The target is a Trm112 family protein from Actinomycetes.

Target sequence: MAGAPAGSGEPWREEWVRSLLRCPVDHAELRDVALADEVAGLACTDAGHRVAYPVIDGVPVLLVDDAVPLG

Starting antibody Fv, with VH and VL each numbered sequentially: VH: QVQLVQSGAEVKKPGSSVKVSCKASGYIFRFYSINWVRQAPGQGLEWMGRVLAIHGSTDYAEKFKKRVTITADKSTSTAYMELSSLRSEDTAVYYCARSDQKTYSLPYWGQGTLVTVSS VL: EIVLTQSPDFQSVTPKEKVTITCSANSAVEYIYWYQQKPDQSPKLWVHGNTKLASGVPSRFSGSGSGTDFTLTINSLEAEDAATYYCHHVTRSSGTFGGGTKVEIK

Predicted complex (target, then binder):
């Protein structure tokens, strides 16, 4: 796409990286979601823990204080 | 809609410091960086540095690295640029601008803040 | 560090004529962004990633180039196009602007 860095800056999308990423609270697997303004997110798959973590500058921010509530 | 509103014009003496604010609205502040770009009268645009709001990490242009401090306050959605040891050549309009998260280009700009440094 | 050199510094051009602005990098870069700035206004993002016009930019503008050499073209100058144009290279942690090209109506 013109005007955007190519996907070379998205190591977090590689399958082996994704297999290592877990919710920092409950260690559940994470699934892709879209957050506001086209920001990528990784949502906790635990039904009782309704949060997602943003991906900022190509890096998943897997920190409790940075979690975005899912309604 | 994204909006960046900067503090008002300032007149400063050489040797002092100035701190310009940039209040952001219309987006999730912590997800983006705020850049500072200045423009001396009749001159071009000059990138000074940026702060990534989520963690407060900064990158500065080498020219300004020893005199500039850029910060972000997530609780007020406000970024600040402080330039110390002011000289007459620091007279300029100072802009804040929000980067695009994927390209880092600058689609949203504040209205600019004139800082005049005179004895 | 990347240095961007714009040429010319200044053009005074008859209406309806073609305007060509160049931006040369001291080493290869993947993307250049163009901004338009009118007097007493903030810059506006005008062309994304070498070639893609920002929303609302008239089709008389085009961007081209790759490697070290990039061009912004106005194929038929209109009065409202009088402005200063800047090229910009940016990464996650750095940015640099060209020196600007001022375009005036003759």
């Amino acid at each position: 796409m013109a005007g955007a860095p190519a996907g070379s800056g998205e190591p977090w999308r590689e399958e082996w990286v994704r297999s290592l990423l877990r919710c920092p609270v409950d260690h559940a697997e994470l699934r892709d979601v879209a957050l506001a303004d086209e920001v990528a997110g990784l949502a906790c798959t635990d039904a009782g823990h309704r949060v997602a973590y943003p991906v900022i500058d190509g890096v998943p921010v897997l920190l409790v204080d940075d979690a975005v509530p899912l309604g | 809609q994204v909006q960046l509103v900067q503090s008002g014009a300032e007149v400063k003496k050489p040797g002092s410091s100035v701190k310009v604010s940039c209040k952001a609205s219309g987006y999730i502040f912590r997800f983006y960086s705020i850049n500072w770009v200045r423009q001396a009268p009749g001159q071009g645009l000059e990138w000074m540095g940026r702060v990534l709001a989520i963690h407060g990490s900064t990158d500065y242009a080498e020219k300004f690295k020893k005199r500039v401090t850029i910060t972000a306050d997530k609780s007020t959605s406000t970024a600040y640029m402080e330039l110390s040891s002011l000289r007459s050549e620091d007279t300029a309009v100072y802009y804040c601008a929000r980067s695009d998260q994927k390209t880092y280009s600058l689609p949203y700009w504040g209205q600019g803040t004139l800082v005049t440094v005179s004895s | 560090e990347i240095v961007l050199t714009q040429s010319p510094d200044f053009q005074s051009v008859t209406p309806k004529e073609k305007v060509t602005i160049t931006c040369s990098a001291n080493s290869a870069v993947e993307y250049i962004y163009w901004y338009q700035q009118k007097p007493d206004q903030s810059p506006k993002l005008w062309v994304h990633g070498n070639t893609k016009l920002a929303s609302g930019v008239p089709s008389r503008f085009s961007g081209s180039g790759s490697g070290t050499d990039f061009t912004l073209t106005i194929n038929s100058l209109e009065a409202e196009d009088a402005a200063t144009y800047y090229c910009h290279h940016v990464t996650r942690s750095s940015g640099t602007f060209g020196g600007g090209t001022k375009v005036e109506i003759k």

All structures and changes in binding described here were computed, and none was measured in the laboratory.

The binder with VH L52N and VH Q101V should bind the target about as avidly as the starting design. In CDR-H2, position 52 traded a nonpolar contact with target I56 for a hydrogen bond to target D57. In CDR-H3, valine kept glutamine's contact with target V39 and also reached E38. Lost contacts at VH Y32 and T103 may have offset these gains, and the starting design remained the running best.

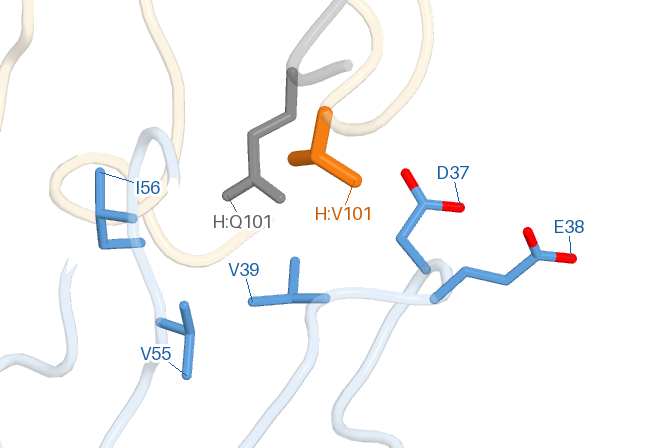
VH Q101V is shown near target D37, E38 and V39, with the old side chain gray, the new one orange and target residues blue. Each close-up shows one of several predicted models, with close polar atoms joined by dashes; the text follows the consensus of the predictions, so the two can differ.

Pairing VH R30T with VL G49K left the predicted hold on the target neither tighter nor looser. In CDR-H1, arginine had only grazed target D66 to V68, and threonine grazed I56 instead. In CDR-L2, glycine had brushed target A2 and G3, whereas lysine found no steady partner. The binder shifted, and VH K74 formed a salt bridge with target D66. Neither edit was kept.

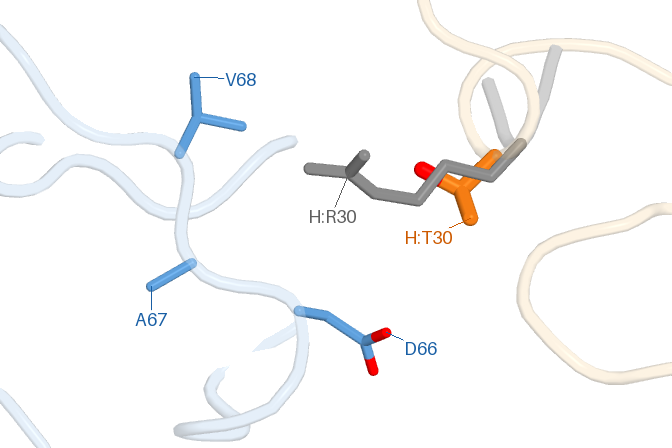
VH R30T is shown with target D66, A67 and V68.

When introduced together, VH L52I and VL Y31S had no appreciable effect on predicted binding. The leucine had rested against target I56, while the CDR-L1 tyrosine had touched target A4 and P5 and hydrogen-bonded to the A4 backbone. The variant could not be placed reliably, so its contacts offered no explanation. It was set aside.

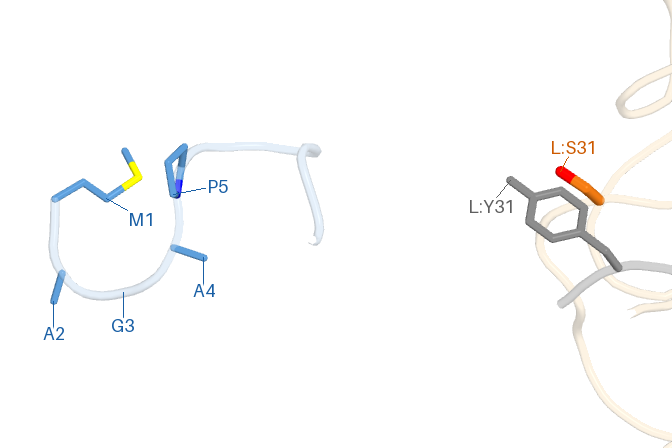
VL Y31S is shown with target M1 to P5.

The VL G49F variant was predicted to bind about as well as the running best. The new ring lay against target P5, and VH R30 gained a salt bridge with target D66. However, VH T103 lost its own contact with P5, so one partner for the proline may simply have replaced another. Glycine was retained.

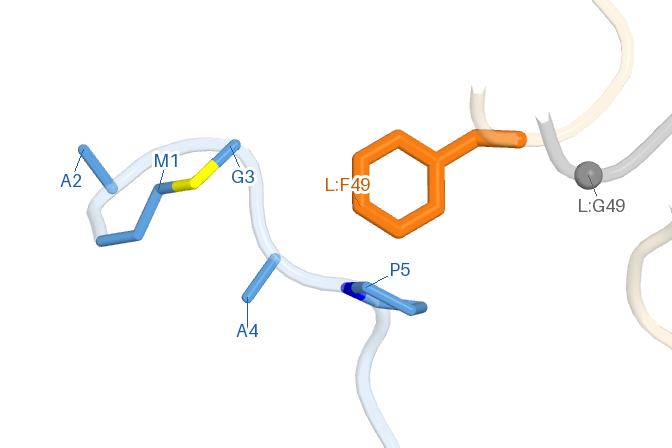
VL G49F is shown with target M1 to P5.

For VH I54F, predicted affinity declined from the running best. The CDR-H2 isoleucine had nestled among target I56, V61 and D66. The variant's placement was uncertain, but phenylalanine is also hydrophobic, so its greater bulk and flat shape were the likelier problem. Isoleucine stayed.

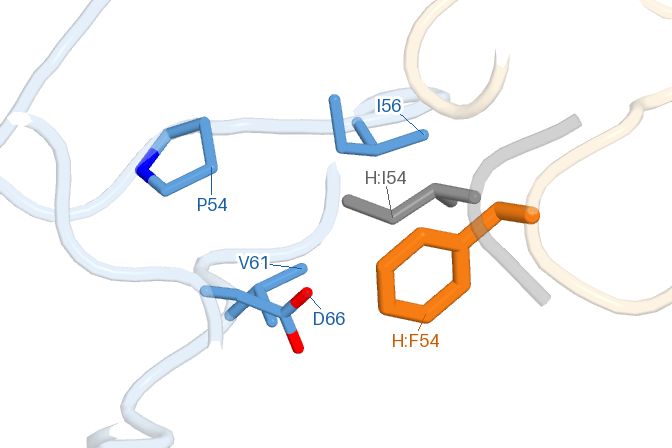
VH I54F is shown with target P54, I56, V61 and D66.

Carrying VH T103G and VL R92D, the binder was impaired in predicted binding. The threonine had touched target P5, and the CDR-L3 arginine had lain against target D57 and hydrogen-bonded to its backbone. Glycine removed a side chain, while aspartate would bring like charges together. Either could have contributed, and no dependable structure emerged. Both edits were dropped.

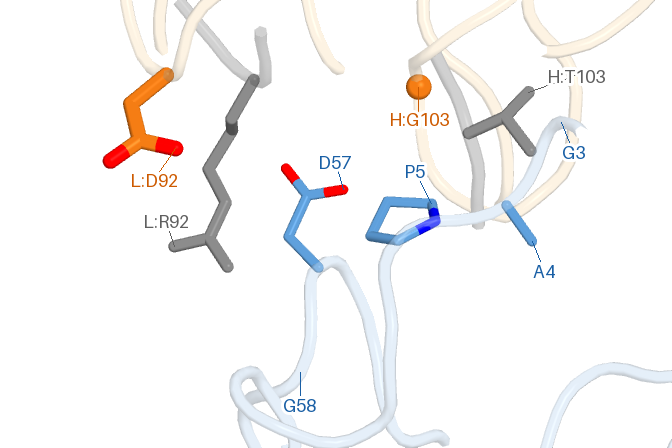
VH T103G and VL R92D are laid onto the earlier design's pose, with target G3 to P5, D57 and G58.

The binder with VH H55F and VL H48Y should bind more avidly than the running best. The CDR-H2 histidine had only skimmed target V61, L63 and D66, whereas phenylalanine settled against I56, V59 and V61, an aliphatic patch well suited to a nonpolar ring. VL position 48, in the framework, went from brushing target A2 and G3 to having no steady contact. As the binder shifted, VH R30 gained a salt bridge with target D66 and VH R50 lost one with D57. Although the two edits' contributions could not be separated, both entered the new running best.

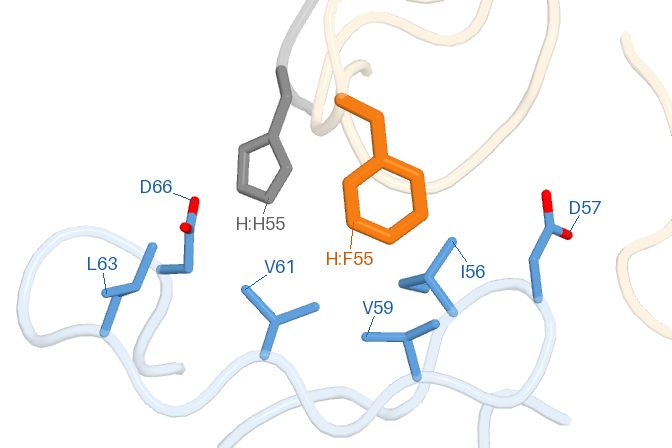
VH H55F is shown with target I56, D57, V59, V61, L63 and D66.

Combining VH R30I with VL Y31F made the predicted hold much looser. Isoleucine could supply neither arginine's salt bridge with target D66 nor its side-chain hydrogen bonding. Phenylalanine removed the hydroxyl from a tyrosine that now lay against target G3. Threonine had been tolerated at VH 30, but before that salt bridge was part of the running best. With no reliable structure, the cause remained open, and the pair was discarded.

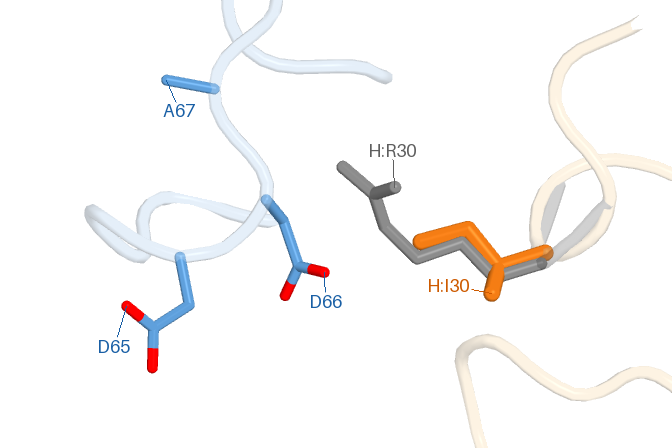
VH R30I is laid onto the earlier design's pose, with target D65, D66 and A67.

When introduced into the running best, VH F55G impaired predicted binding. The variant's position was uncertain, but glycine had no side chain to cover target I56, V59 and V61 and may also have made the loop more flexible. This supported a useful role for the phenylalanine, which was retained.

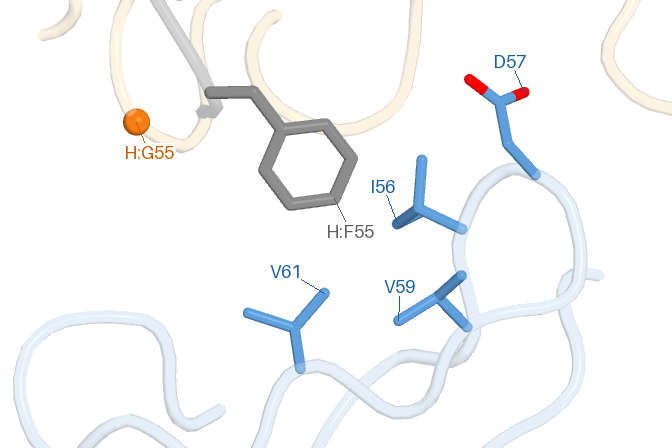
VH F55G is shown with target I56, D57, V59 and V61.

The VH K102L variant was expected to bind about as well as the running best. The CDR-H3 lysine had touched target M1, whereas leucine leaned on E38, and VH Y104 lost contact with target P5. The positive charge therefore seemed dispensable, but leucine offered no advantage and was not adopted.

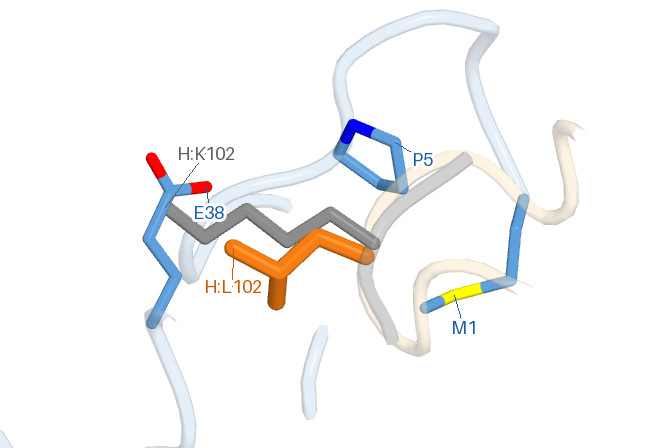
VH K102L is shown with target M1, P5 and E38.

For VH L52N with VL K52Q, predicted affinity showed no real departure from the running best. Asparagine again exchanged contact with target I56 for a hydrogen bond to D57. In CDR-L2, glutamine sat more closely against target A2 than lysine had, and elsewhere VH R50 regained its salt bridge with target D57. The added contacts brought no net benefit, perhaps because polar groups must shed water to pair. The running best was unchanged.

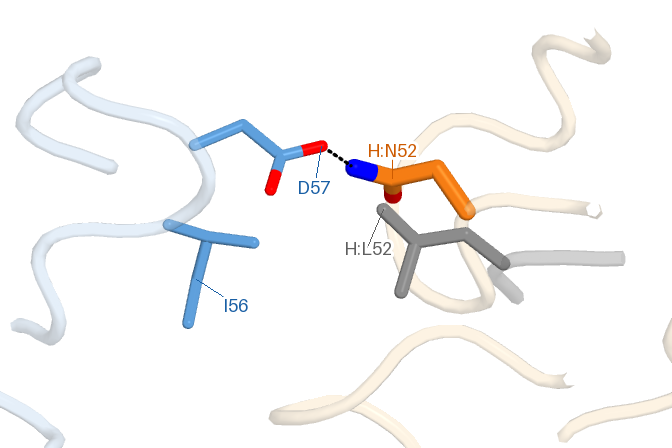
VH L52N is shown with target I56 and D57.

Carrying VH Y32H, the binder was improved in predicted binding. The CDR-H1 tyrosine had hydrogen-bonded to the backbone of target A36 and touched D37 and V39, while histidine kept only the D37 contact. In CDR-H3, however, VH Q101 gained hydrogen bonds to the side chain and backbone of target D57, and VH D100 came against target E38. The smaller ring may have let that loop settle more favorably. This variant became the running best.

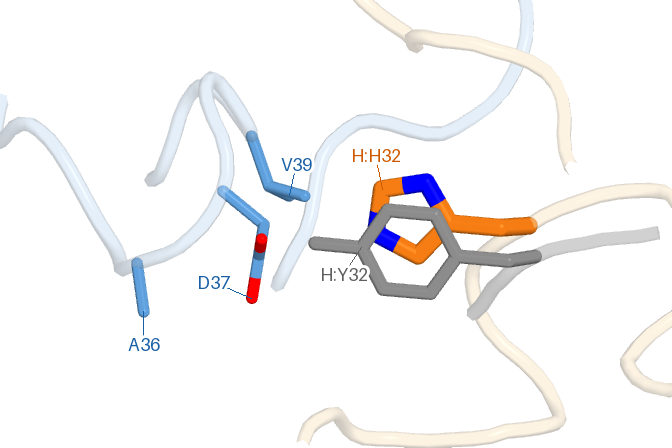
VH Y32H is shown with target A36, D37 and V39.

The binder with VH L52F and VH I54A should bind far less avidly than the running best. Leucine had contacted target I56 and D57, and isoleucine had contacted I56, V61 and D66. Enlarging one while shrinking the other may have spoiled the fit around I56, although no trustworthy structure was available to show this. Neither edit was kept.

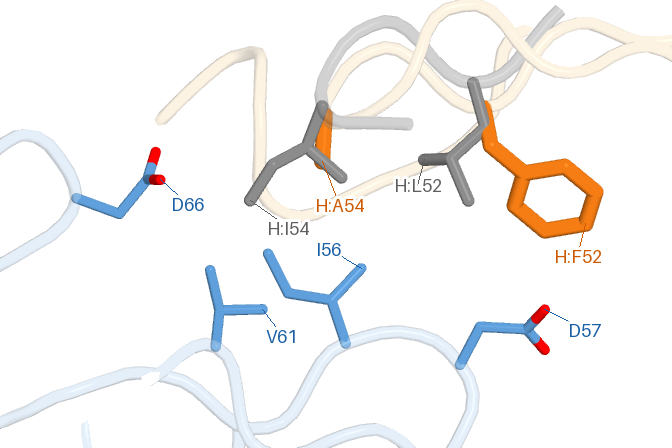
VH I54A and VH L52F are shown with target I56, D57, V61 and D66.

With VH Y27R and VL Y31Q, the predicted hold was much looser. VH 27, in CDR-H1, went from grazing target D37 to resting against A36. At VL 31, tyrosine had covered target A2 to A4, whereas glutamine touched P5 and hydrogen-bonded to the A6 backbone. VH F55 also lost contact with target V59. Reduced aromatic cover may have mattered, but the contacts did not clearly explain so large a decline. Both tyrosines stayed.

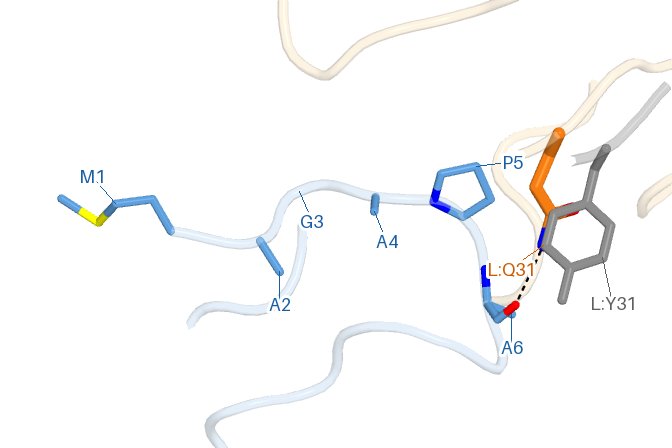
VL Y31Q is shown with target M1 to A6.

When introduced into the running best, VH D100S improved predicted binding. The CDR-H3 aspartate had sat against target E38, another negatively charged residue, while serine formed a hydrogen bond with it. Replacing repulsion with a small neutral donor plausibly explained the gain. VH Q101 lost some contacts, while VH T103 reached target G3 and VL K52 reached target A2. The edit was carried forward.

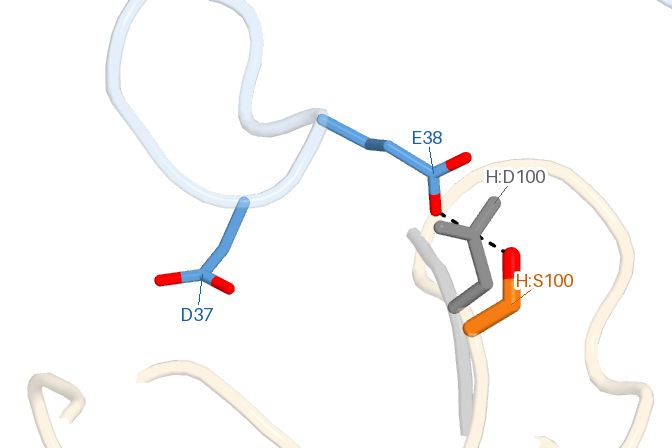
VH D100S is shown with target D37 and E38.

The best design overall carried VH Y32H, VH H55F, VH D100S and VL H48Y. Its interface was modelled with confidence, and it was predicted to bind far better than the starting design.

Final sequence: VH: QVQLVQSGAEVKKPGSSVKVSCKASGYIFRFHSINWVRQAPGQGLEWMGRVLAIFGSTDYAEKFKKRVTITADKSTSTAYMELSSLRSEDTAVYYCARSSQKTYSLPYWGQGTLVTVSS VL: EIVLTQSPDFQSVTPKEKVTITCSANSAVEYIYWYQQKPDQSPKLWVYGNTKLASGVPSRFSGSGSGTDFTLTINSLEAEDAATYYCHHVTRSSGTFGGGTKVEIK

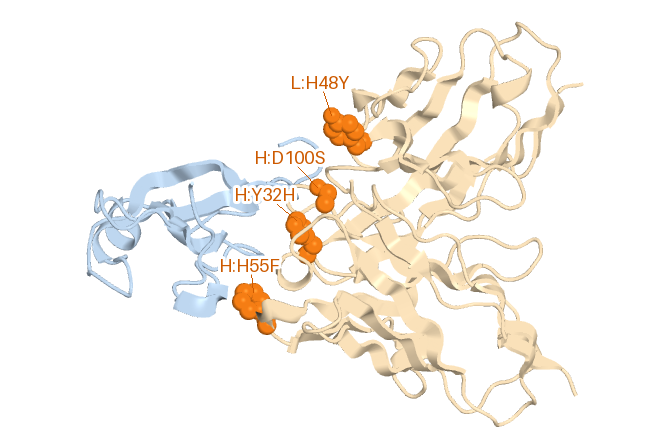
The final complex is shown with the target pale blue, the binder pale orange and the side chains that differ from the start as orange spheres.

The predictions favored hydrophobic cover of the target surface around I56. VH F31 met target P54, I56 and V68, while CDR-H2 supplied leucine or a tolerated substitute at 52, a branched aliphatic residue at 54 and a nonpolar ring at 55. Phenylalanine at 54, glycine at 55 and the combination of VH L52F and I54A were disfavored.

At the target's acidic residues, the predictions favored positive charges and neutral hydrogen-bond donors. VH R30 paired with target D66, VH R50 and Q101 with D57, and VH R98 with D37, which also touched the compact VH H32. VL R92 lay against target D57, and VH S100 suited target E38 better than aspartate had. The target's N-terminal loop rested mainly against VL Y31, Y33 and Y48, although paired edits left the need for tyrosine there unsettled. The changes to avoid, by these predictions, were those that placed an acid beside a target acid or disturbed the fit around I56, and extra contacts alone were no assurance of improvement.